Our target is a putative microplusin from Ixodes ticks. The site is a largely helical surface with adjoining loops, and the binder is an antibody Fv.

Here is the target: MKALLFTMTALLLCYSSVSLDYCELEYPDLHKWAVCVGLHSSVNLRTRILEVGKTLSCRNFLCTFGKFCLEGSPDMVLPVHFTAERIAELVTLWKECNLGN

And here is the starting design: VH: EVQLVESGGGLVQPGGSLRLSCAASGFTFSYSTMNWVRQAPGKGLEWVSYIGSSGSMIYYADSVKGRFTISRDNAKNSLYLQMNSLRAEDTAVYYCARDYMKKRDSDEYILENYWGQGTLVTVSS VL: DIVMTQSPLSLPVTPGEPASISCRSSQSLDVFGLDPPLDWYLQKPGQSPQLLIYLASNRASGVPDRFSGSGSGTDFTLKISRVEAEDVGVYYCMQKLLTYTFGQGTRLEIK

Computed backbone of the complex, before any changes:
């Protein structure tokens, strides 16, 4: 309950303040984040990213997230392409991919 | 001119601690990902740890998790490795290594890679 | 951790002849259309390692074109079309998905 409530609160704060700042990553870190998302995303999220990538003529997640940065900031662009549930998973992956294990 | 200079190696008893430093110059340190790689005498290369350009993406080899901590100070162009609970198998030359992958004019990627000279850590009673 | 297995571990070569080194990963290195994050390094005697090949097939700056890399999935190969005396040393493959892993090394020697 507390962990879920904290996660939901962090999501709302992220949406109001720029939640997924993958566009501020230098290219090597963006590449590593794209790899991490590819390896750890659910089938639901991964399938949607691939669908969007096709419409952007992208062969991989790095291309897709890179083109999102050309469209605008993540807080403006992600809701165009993803449901709130999928964005919540991306926020979770952002934290998981940055923690290093 | 790109330079990476490791320091802080030496002789330490098992269970002891050391802090390694890597001083960087000749490139934009804050754009680079950094690694520690070690090589025990007469043995092959073993990757130890990775840190992303901002310090937020960090990974460790299983053999050092919980004992070693990688960090960086981009204002000082410096990379660090705090090594605690040292064991005999940690004896090695420790290299810092720089990676920078950038997109070229099209869809090509260029990796720039440099290694320091290494610093020797000996863990012995 | 992903295990990287090199073959052969020792490679004596006559100067001017070709050489080939194999590297196999315990898991696929393919990530949804990204070039495989597989590097090749050379460590010459008494020196720090140096990059030869990155992302499976790209030569690093200053690396002669007699070096080439290929492969995908789990199987990767470094080829030297014509070995020279300066090529002596230990060759390592390395996977770079999230955590990194080196192969055991292949010692190339001139006969």
């Amino acid at each position: 309950m507390k962990a879920l409530l904290f996660t939901m609160t962090a999501l709302l704060l992220c949406y109001s303040s720029v939640s997924l700042d993958y566009c501020e990553l230098e290219y090597p870190d963006l590449h590593k984040w794209a790899v991490c998302v590819g390896l750890h995303s659910s089938v639901n999220l991964r399938t949607r990213i691939l669908e969007v990538g096709k419409t952007l003529s992208c062969r991989n997640f790095l291309c897709t997230f890179g083109k999102f940065c050309l469209e605008g900031s993540p807080d403006m662009v992600l809701p165009v392409h993803f449901t709130a549930e999928r964005i919540a998973e991306l926020v979770t992956l952002w934290k998981e991919c940055n923690l290093g294990n | 001119e790109v330079q990476l200079v490791e320091s802080g190696g030496g002789l330490v008893q098992p269970g002891g601690s050391l802090r390694l430093s890597c001083a960087a110059s000749g490139f934009t340190f804050s754009y680079s990902t950094m690694n520690w790689v070690r090589q025990a005498p007469g043995k092959g290369l073993e990757w130890v740890s990775y840190i992303g350009s901002s310090g937020s993406m960090i990974y460790y080899a299983d053999s050092v998790k919980g004992r070693f901590t990688i960090s960086r100070d981009n204002a000082k162009n410096s990379l660090y490795l705090q090594m605690n609970s040292l064991r005999a198998e940690d004896t090695a030359v420790y290299y810092c290594a720089r990676d920078y992958m950038k997109k070229r004019d099209s869809d090509e990627y260029i990796l720039e890679n440099y290694w320091g000279q290494g610093t020797l850590v000996t863990v012995s009673s | 951790d992903i295990v990287m297995t090199q073959s052969p571990l020792s490679l004596p070569v006559t100067p001017g002849e070709p050489a080939s080194i194999s590297c196999r990963s315990s898991q696929s290195l393919d990530v949804f259309g990204l070039d495989p994050p597989l590097d090749w390094y050379l460590q010459k005697p008494g020196q720090s390692p140096q990059l030869l090949i990155y992302l499976a097939s790209n030569r690093a700056s200053g690396v002669p074109d007699r070096f080439s890399g290929s492969g995908s999935g789990t199987d990767f190969t470094l080829k030297i079309s014509r070995v020279e005396a300066e090529d002596v040393g230990v060759y390592y493959c390395m996977q770079k998905l999230l955590t990194y892993t080196f192969g055991q090394g292949t010692r190339l020697e001139i006969k």

Nothing here is measured: the structures and the effects on binding are all computational predictions. Residues are numbered sequentially along each chain, not by an antibody scheme. We compare each candidate with the working design, the best one so far.

## Candidate 1

We begin with heavy-chain Ser30 to Asp and light-chain Leu97 to Tyr, a pair computed to be strongly unfavorable. The serine only grazes target Glu26, while the leucine rests on target Val35 and hydrogen-bonds through its backbone to target Lys32. The altered antibody cannot be placed reliably, so we have no new contacts to explain the result.

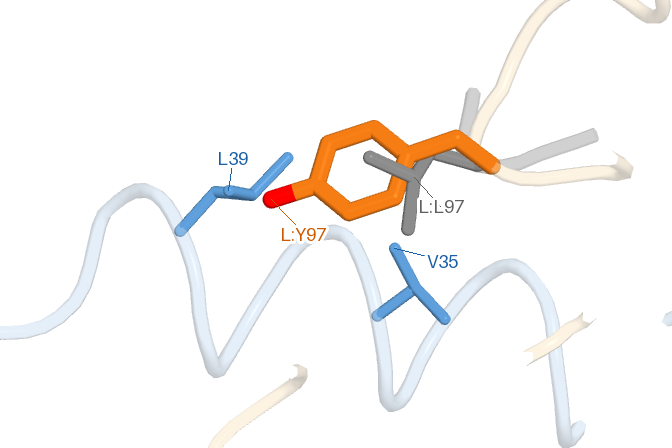
Light-chain Leu97 to Tyr, with the old side chain gray, the new one orange, and target Val35 and Leu39 blue. In every panel, a dashed line is a polar contact in that particular model; the text goes by what most predictions agree on, which may be fewer bonds.

## Candidate 2

Heavy-chain Met57 to Phe, in CDR-H2, is computed to be favorable. Methionine touches target Asp29, Lys32 and Asn98. Phenylalanine keeps those, adds target Leu25, Trp33 and Cys97, and gains a backbone hydrogen bond with Asn98. Nearby, heavy-chain Ser56 now bonds to the same asparagine. The broad, rigid ring probably fills this partly hydrophobic patch better, and we carry it forward.

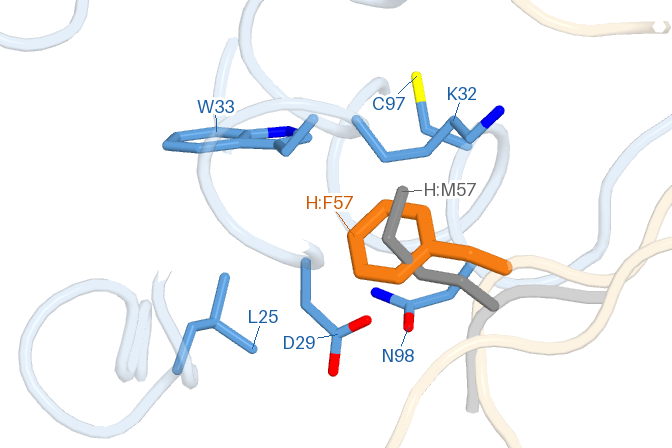
Heavy-chain Met57 to Phe among target Leu25, Asp29, Lys32, Trp33, Cys97 and Asn98.

## Candidate 3

Together, heavy-chain Tyr59 to Gln and light-chain Tyr100 to Glu are computed to be strongly unfavorable. Both tyrosines engage target Lys32, the first by packing and the second by a hydrogen bond, and Tyr59 also bonds to the backbone of target Cys97. You might expect glutamate to suit a lysine, but no trustworthy complex emerges, and we cannot separate the substitutions.

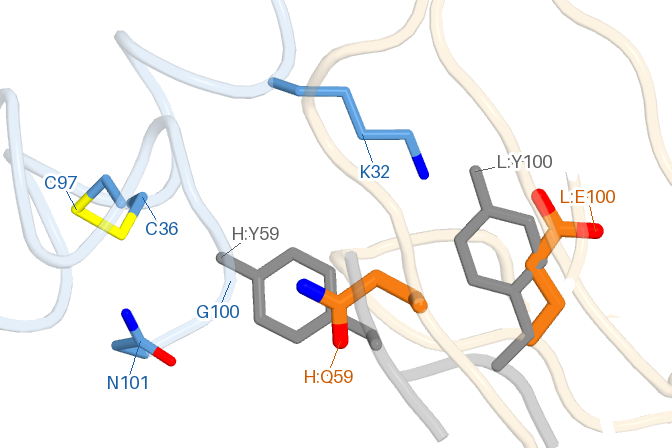
Heavy-chain Tyr59 to Gln and light-chain Tyr100 to Glu, with target Lys32, Cys97 and Gly100.

## Candidate 4

Next come heavy-chain Ser56 to Thr and light-chain Val31 to Trp, computed to be highly unfavorable. Threonine touches target Asn98 without serine's hydrogen bond. Valine lies against target Val35, Gly38 and Leu39, whereas tryptophan keeps only Leu39, and neighboring light-chain Phe32 loses contacts too. The indole may be too bulky to sit close to this helix.

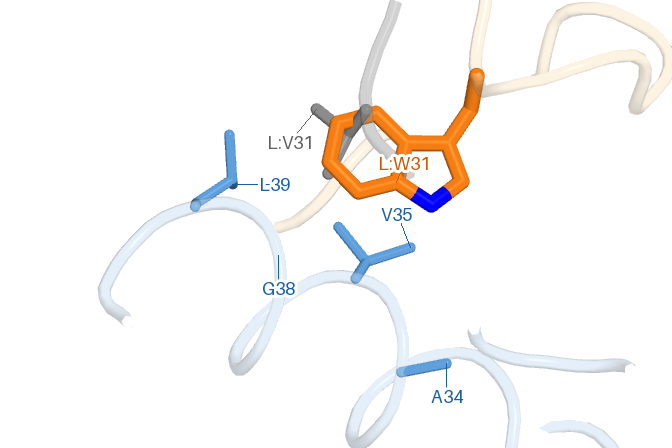
Light-chain Val31 to Trp beside target Val35, Gly38 and Leu39.

## Candidate 5

Heavy-chain Tyr59 to Thr with heavy-chain Tyr109 to Arg is computed to be unfavorable. Tyr59 covers target Lys32, Gly100 and Asn101, but the short threonine only brushes Lys32. In CDR-H3, arginine gives up tyrosine's contact with target Tyr27 and finds no lasting partner. Either loss of aromatic packing could be responsible.

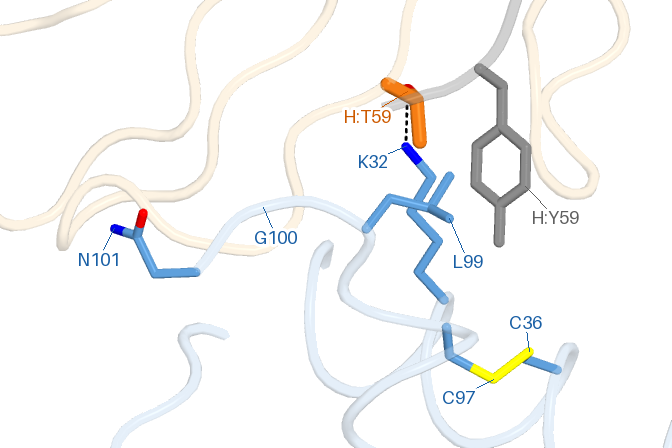
Heavy-chain Tyr59 to Thr near target Lys32, Cys97, Gly100 and Asn101.

## Candidate 6

Now take heavy-chain Tyr31 to Met and heavy-chain Phe57 to Tyr. The combination is computed to be strongly unfavorable. Methionine largely lets go of target Glu26. Tyr57 loses target Leu25 and the backbone bond with target Asn98, and the antibody shifts on the site. The added hydroxyl may fit this patch poorly, though its effect is not isolated.

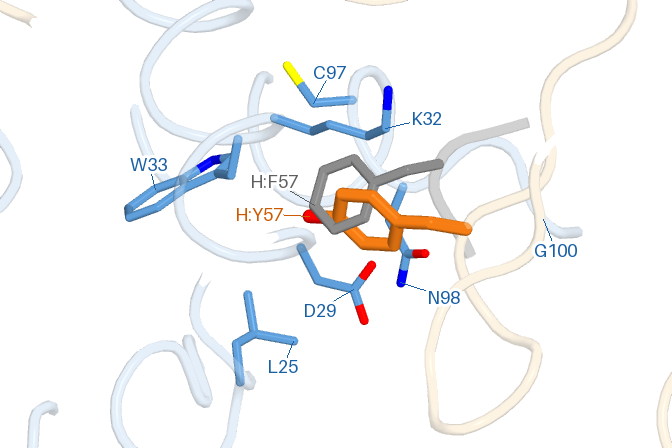
Heavy-chain Phe57 to Tyr with target Leu25, Trp33 and Asn98.

## Candidate 7

Pairing heavy-chain Tyr59 to Trp with light-chain Phe32 to Tyr is computed to be roughly neutral. Tryptophan preserves the packing but loses the hydrogen bond to target Cys97. Tyr32 gains one to target Arg46 while leaving target Val37, Ile49 and Phe61. Gains and losses may cancel, and the working design stays as it is.

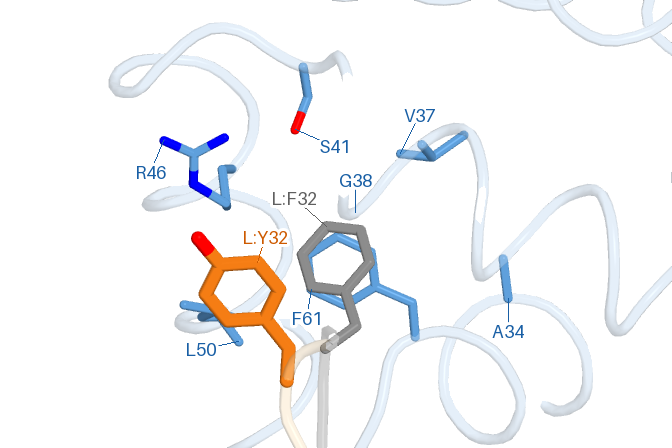
Light-chain Phe32 to Tyr beside target Gly38, Arg46 and Leu50.

## Candidate 8

Heavy-chain Tyr50 to Phe, made with heavy-chain Tyr109 to Arg, is computed to be unfavorable. Either ring at position 50 meets target Lys32, but arginine again fails to hold target Tyr27. That recurrence casts suspicion on the arginine, although we have not seen it alone.

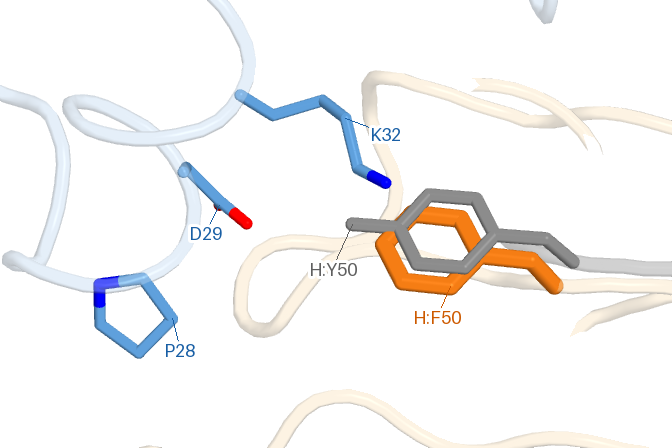
Heavy-chain Tyr50 to Phe near target Pro28, Asp29 and Lys32.

## Candidate 9

Here, heavy-chain Tyr31 to Ser and light-chain Phe32 to His are computed to be favorable. Serine gives up the contact with target Glu26 and just skims target Pro28. Histidine covers less hydrophobic surface than phenylalanine, but hydrogen-bonds to target Arg46 and the backbone of target Gly38. Those bonds may outweigh the lost packing, though the credit belongs to the pair. Both join the working design.

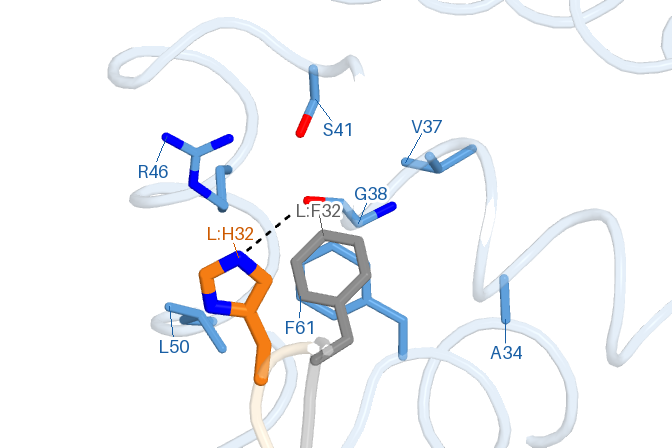
Light-chain Phe32 to His among target Gly38, Arg46 and Phe61.

## Candidate 10

On its own, light-chain Gly33 to His is computed to be strongly unfavorable. The glycine backbone hydrogen-bonds to target Arg59, whereas histidine makes only glancing contact with target Arg59 and Asn60. CDR-L1 probably needs glycine's small size or flexibility to approach this loop.

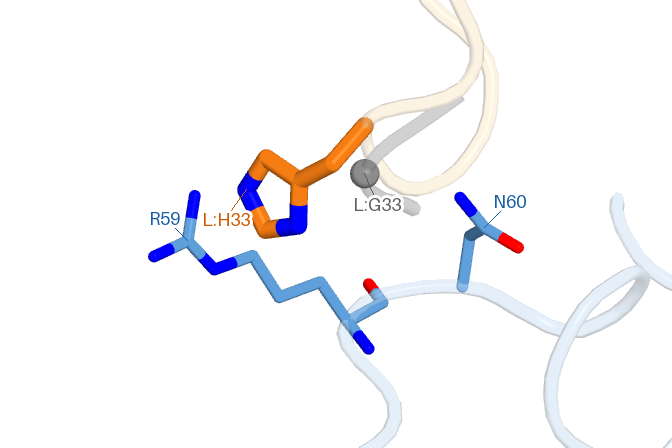
Light-chain Gly33 to His beside target Arg59 and Asn60.

## Candidate 11

In CDR-L3, light-chain Lys96 to Trp is computed to be highly unfavorable. Lysine scarcely reaches target Lys32, and tryptophan does find a contact, on target His31. But backbone hydrogen bonds disappear from light-chain Leu97 to target Lys32 and from heavy-chain Phe57 to target Asn98. Making room for the ring seems to disturb both chains.

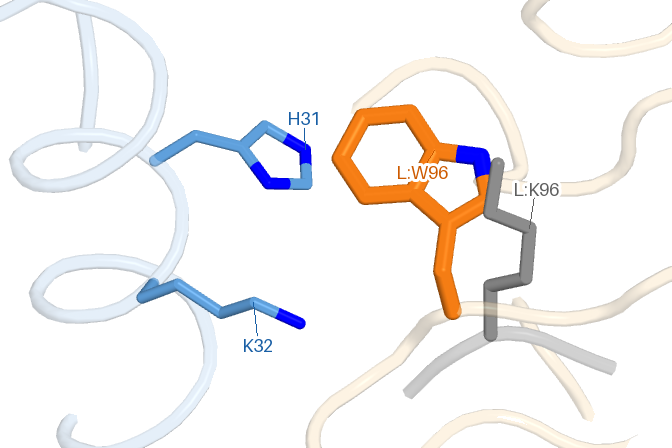
Light-chain Lys96 to Trp with target His31 and Lys32.

## Candidate 12

Light-chain Val31 to Phe plus light-chain Gly33 to Glu is computed to be strongly unfavorable. Phenylalanine reaches the same target residues as valine. Glutamate leans on target Arg59 without forming a salt bridge, and glycine's backbone bond is gone. This fits a need for glycine, though the larger ring may also contribute.

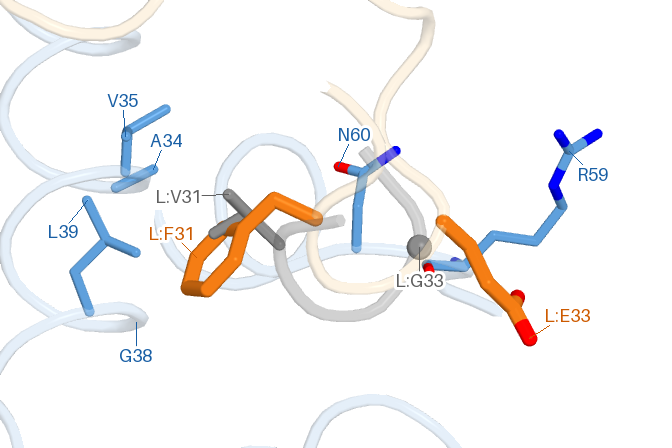
Light-chain Val31 to Phe and Gly33 to Glu, with target Val35, Gly38, Leu39 and Arg59.

## Candidate 13

With heavy-chain Ser56 to Gly and light-chain His32 to Pro, the change is computed to be favorable. The local contacts don't explain it: glycine loses the hydrogen bond to target Asn98, and proline rests on target Arg46 without histidine's bonds. Elsewhere, the heavy-chain Tyr60 backbone now bonds to target Asn101, and heavy-chain Asp107 to the backbone of target Arg59. Perhaps the loops settle differently. We keep both substitutions.

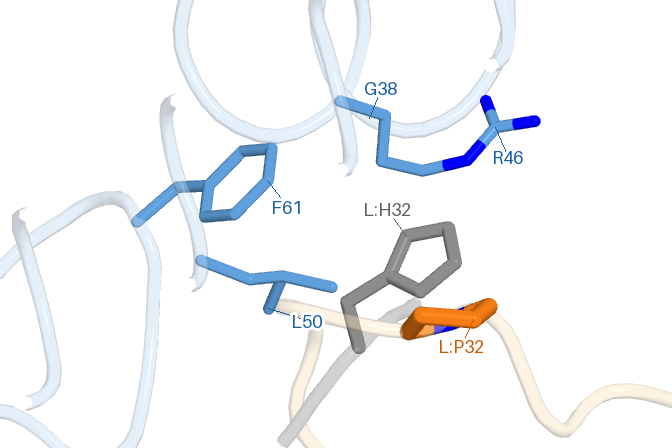
Light-chain His32 to Pro near target Gly38, Arg46 and Phe61.

## Candidate 14

The single substitution heavy-chain Phe57 to Leu is computed to be strongly unfavorable. Leucine retains only target Asp29, losing target Leu25, Lys32, Trp33, Cys97 and Asn98. Heavy-chain Ser54 also stops bonding to that aspartate. Hydrophobicity alone is apparently not enough without the ring's reach and flat face.

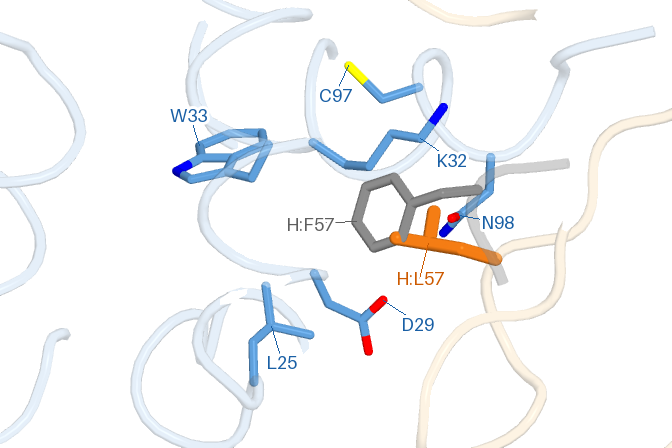
Heavy-chain Phe57 to Leu among target Leu25, Asp29, Trp33 and Asn98.

## Candidate 15

Heavy-chain Tyr59 to Asn and heavy-chain Tyr109 to Thr are together computed to be highly unfavorable. Neither new residue keeps a stable contact, and the antibody changes position. Tyr109 has only a light hold in the working design, so the likelier cost is losing Tyr59 against target Lys32, Gly100 and Asn101.

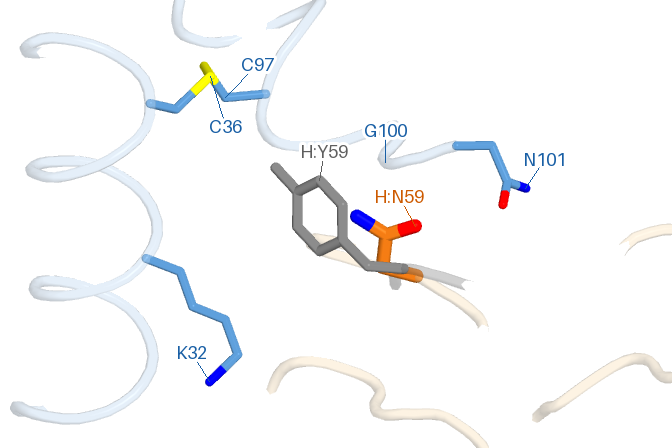
Heavy-chain Tyr59 to Asn with target Lys32, Gly100 and Asn101.

## What the target asks for

The best design overall is candidate 13, predicted to be far better than the start. It carries heavy-chain Tyr31 to Ser, Ser56 to Gly and Met57 to Phe, with light-chain Phe32 to Pro.

Here is its sequence: VH: EVQLVESGGGLVQPGGSLRLSCAASGFTFSSSTMNWVRQAPGKGLEWVSYIGSSGGFIYYADSVKGRFTISRDNAKNSLYLQMNSLRAEDTAVYYCARDYMKKRDSDEYILENYWGQGTLVTVSS VL: DIVMTQSPLSLPVTPGEPASISCRSSQSLDVPGLDPPLDWYLQKPGQSPQLLIYLASNRASGVPDRFSGSGSGTDFTLKISRVEAEDVGVYYCMQKLLTYTFGQGTRLEIK

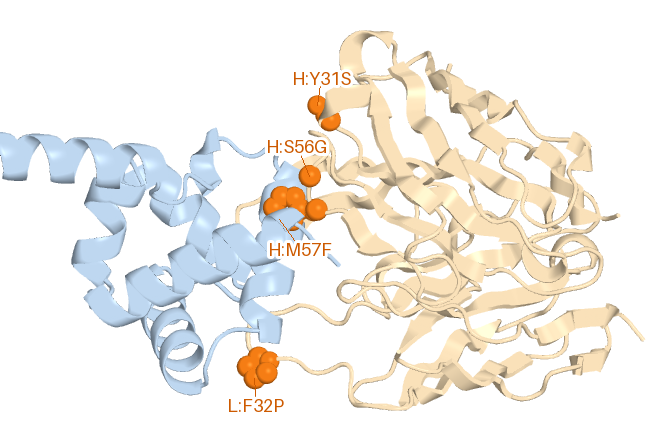
The whole final complex, with the target pale blue, the binder pale orange, and side chains that differ from the start as orange spheres.

So what do the predictions favor? On the heavy chain, the clearest preference is phenylalanine at 57, spanning target Leu25, Trp33 and Cys97. Paired substitutions also suggest a large aromatic at 59, against target Lys32 and the C-terminal tail. In the modelled interface, heavy-chain Ser53 and Ser54 hydrogen-bond to target Asp29, and heavy-chain Asp107 forms a salt bridge with target Arg59, though none of these is varied.

On the light chain, Tyr100 and the Leu98 backbone hydrogen-bond to target Lys32, while Leu97 and Leu98 cover target Leu39. The predictions favor a compact CDR-L1, with glycine at 33 and, less certainly, valine at 31. Light-chain position 32 accepts several side chains, with proline in the best design.

They disfavor leucine at heavy-chain 57, tryptophan at light-chain 96 and added bulk at light-chain 33. Candidates with smaller polar residues at heavy-chain 59, or without tyrosine at heavy-chain 109, also fare poorly. The pattern suggests putting aromatic rings where CDR-H2 meets a broad surface, and keeping residues small where CDR-L1 draws close to the target.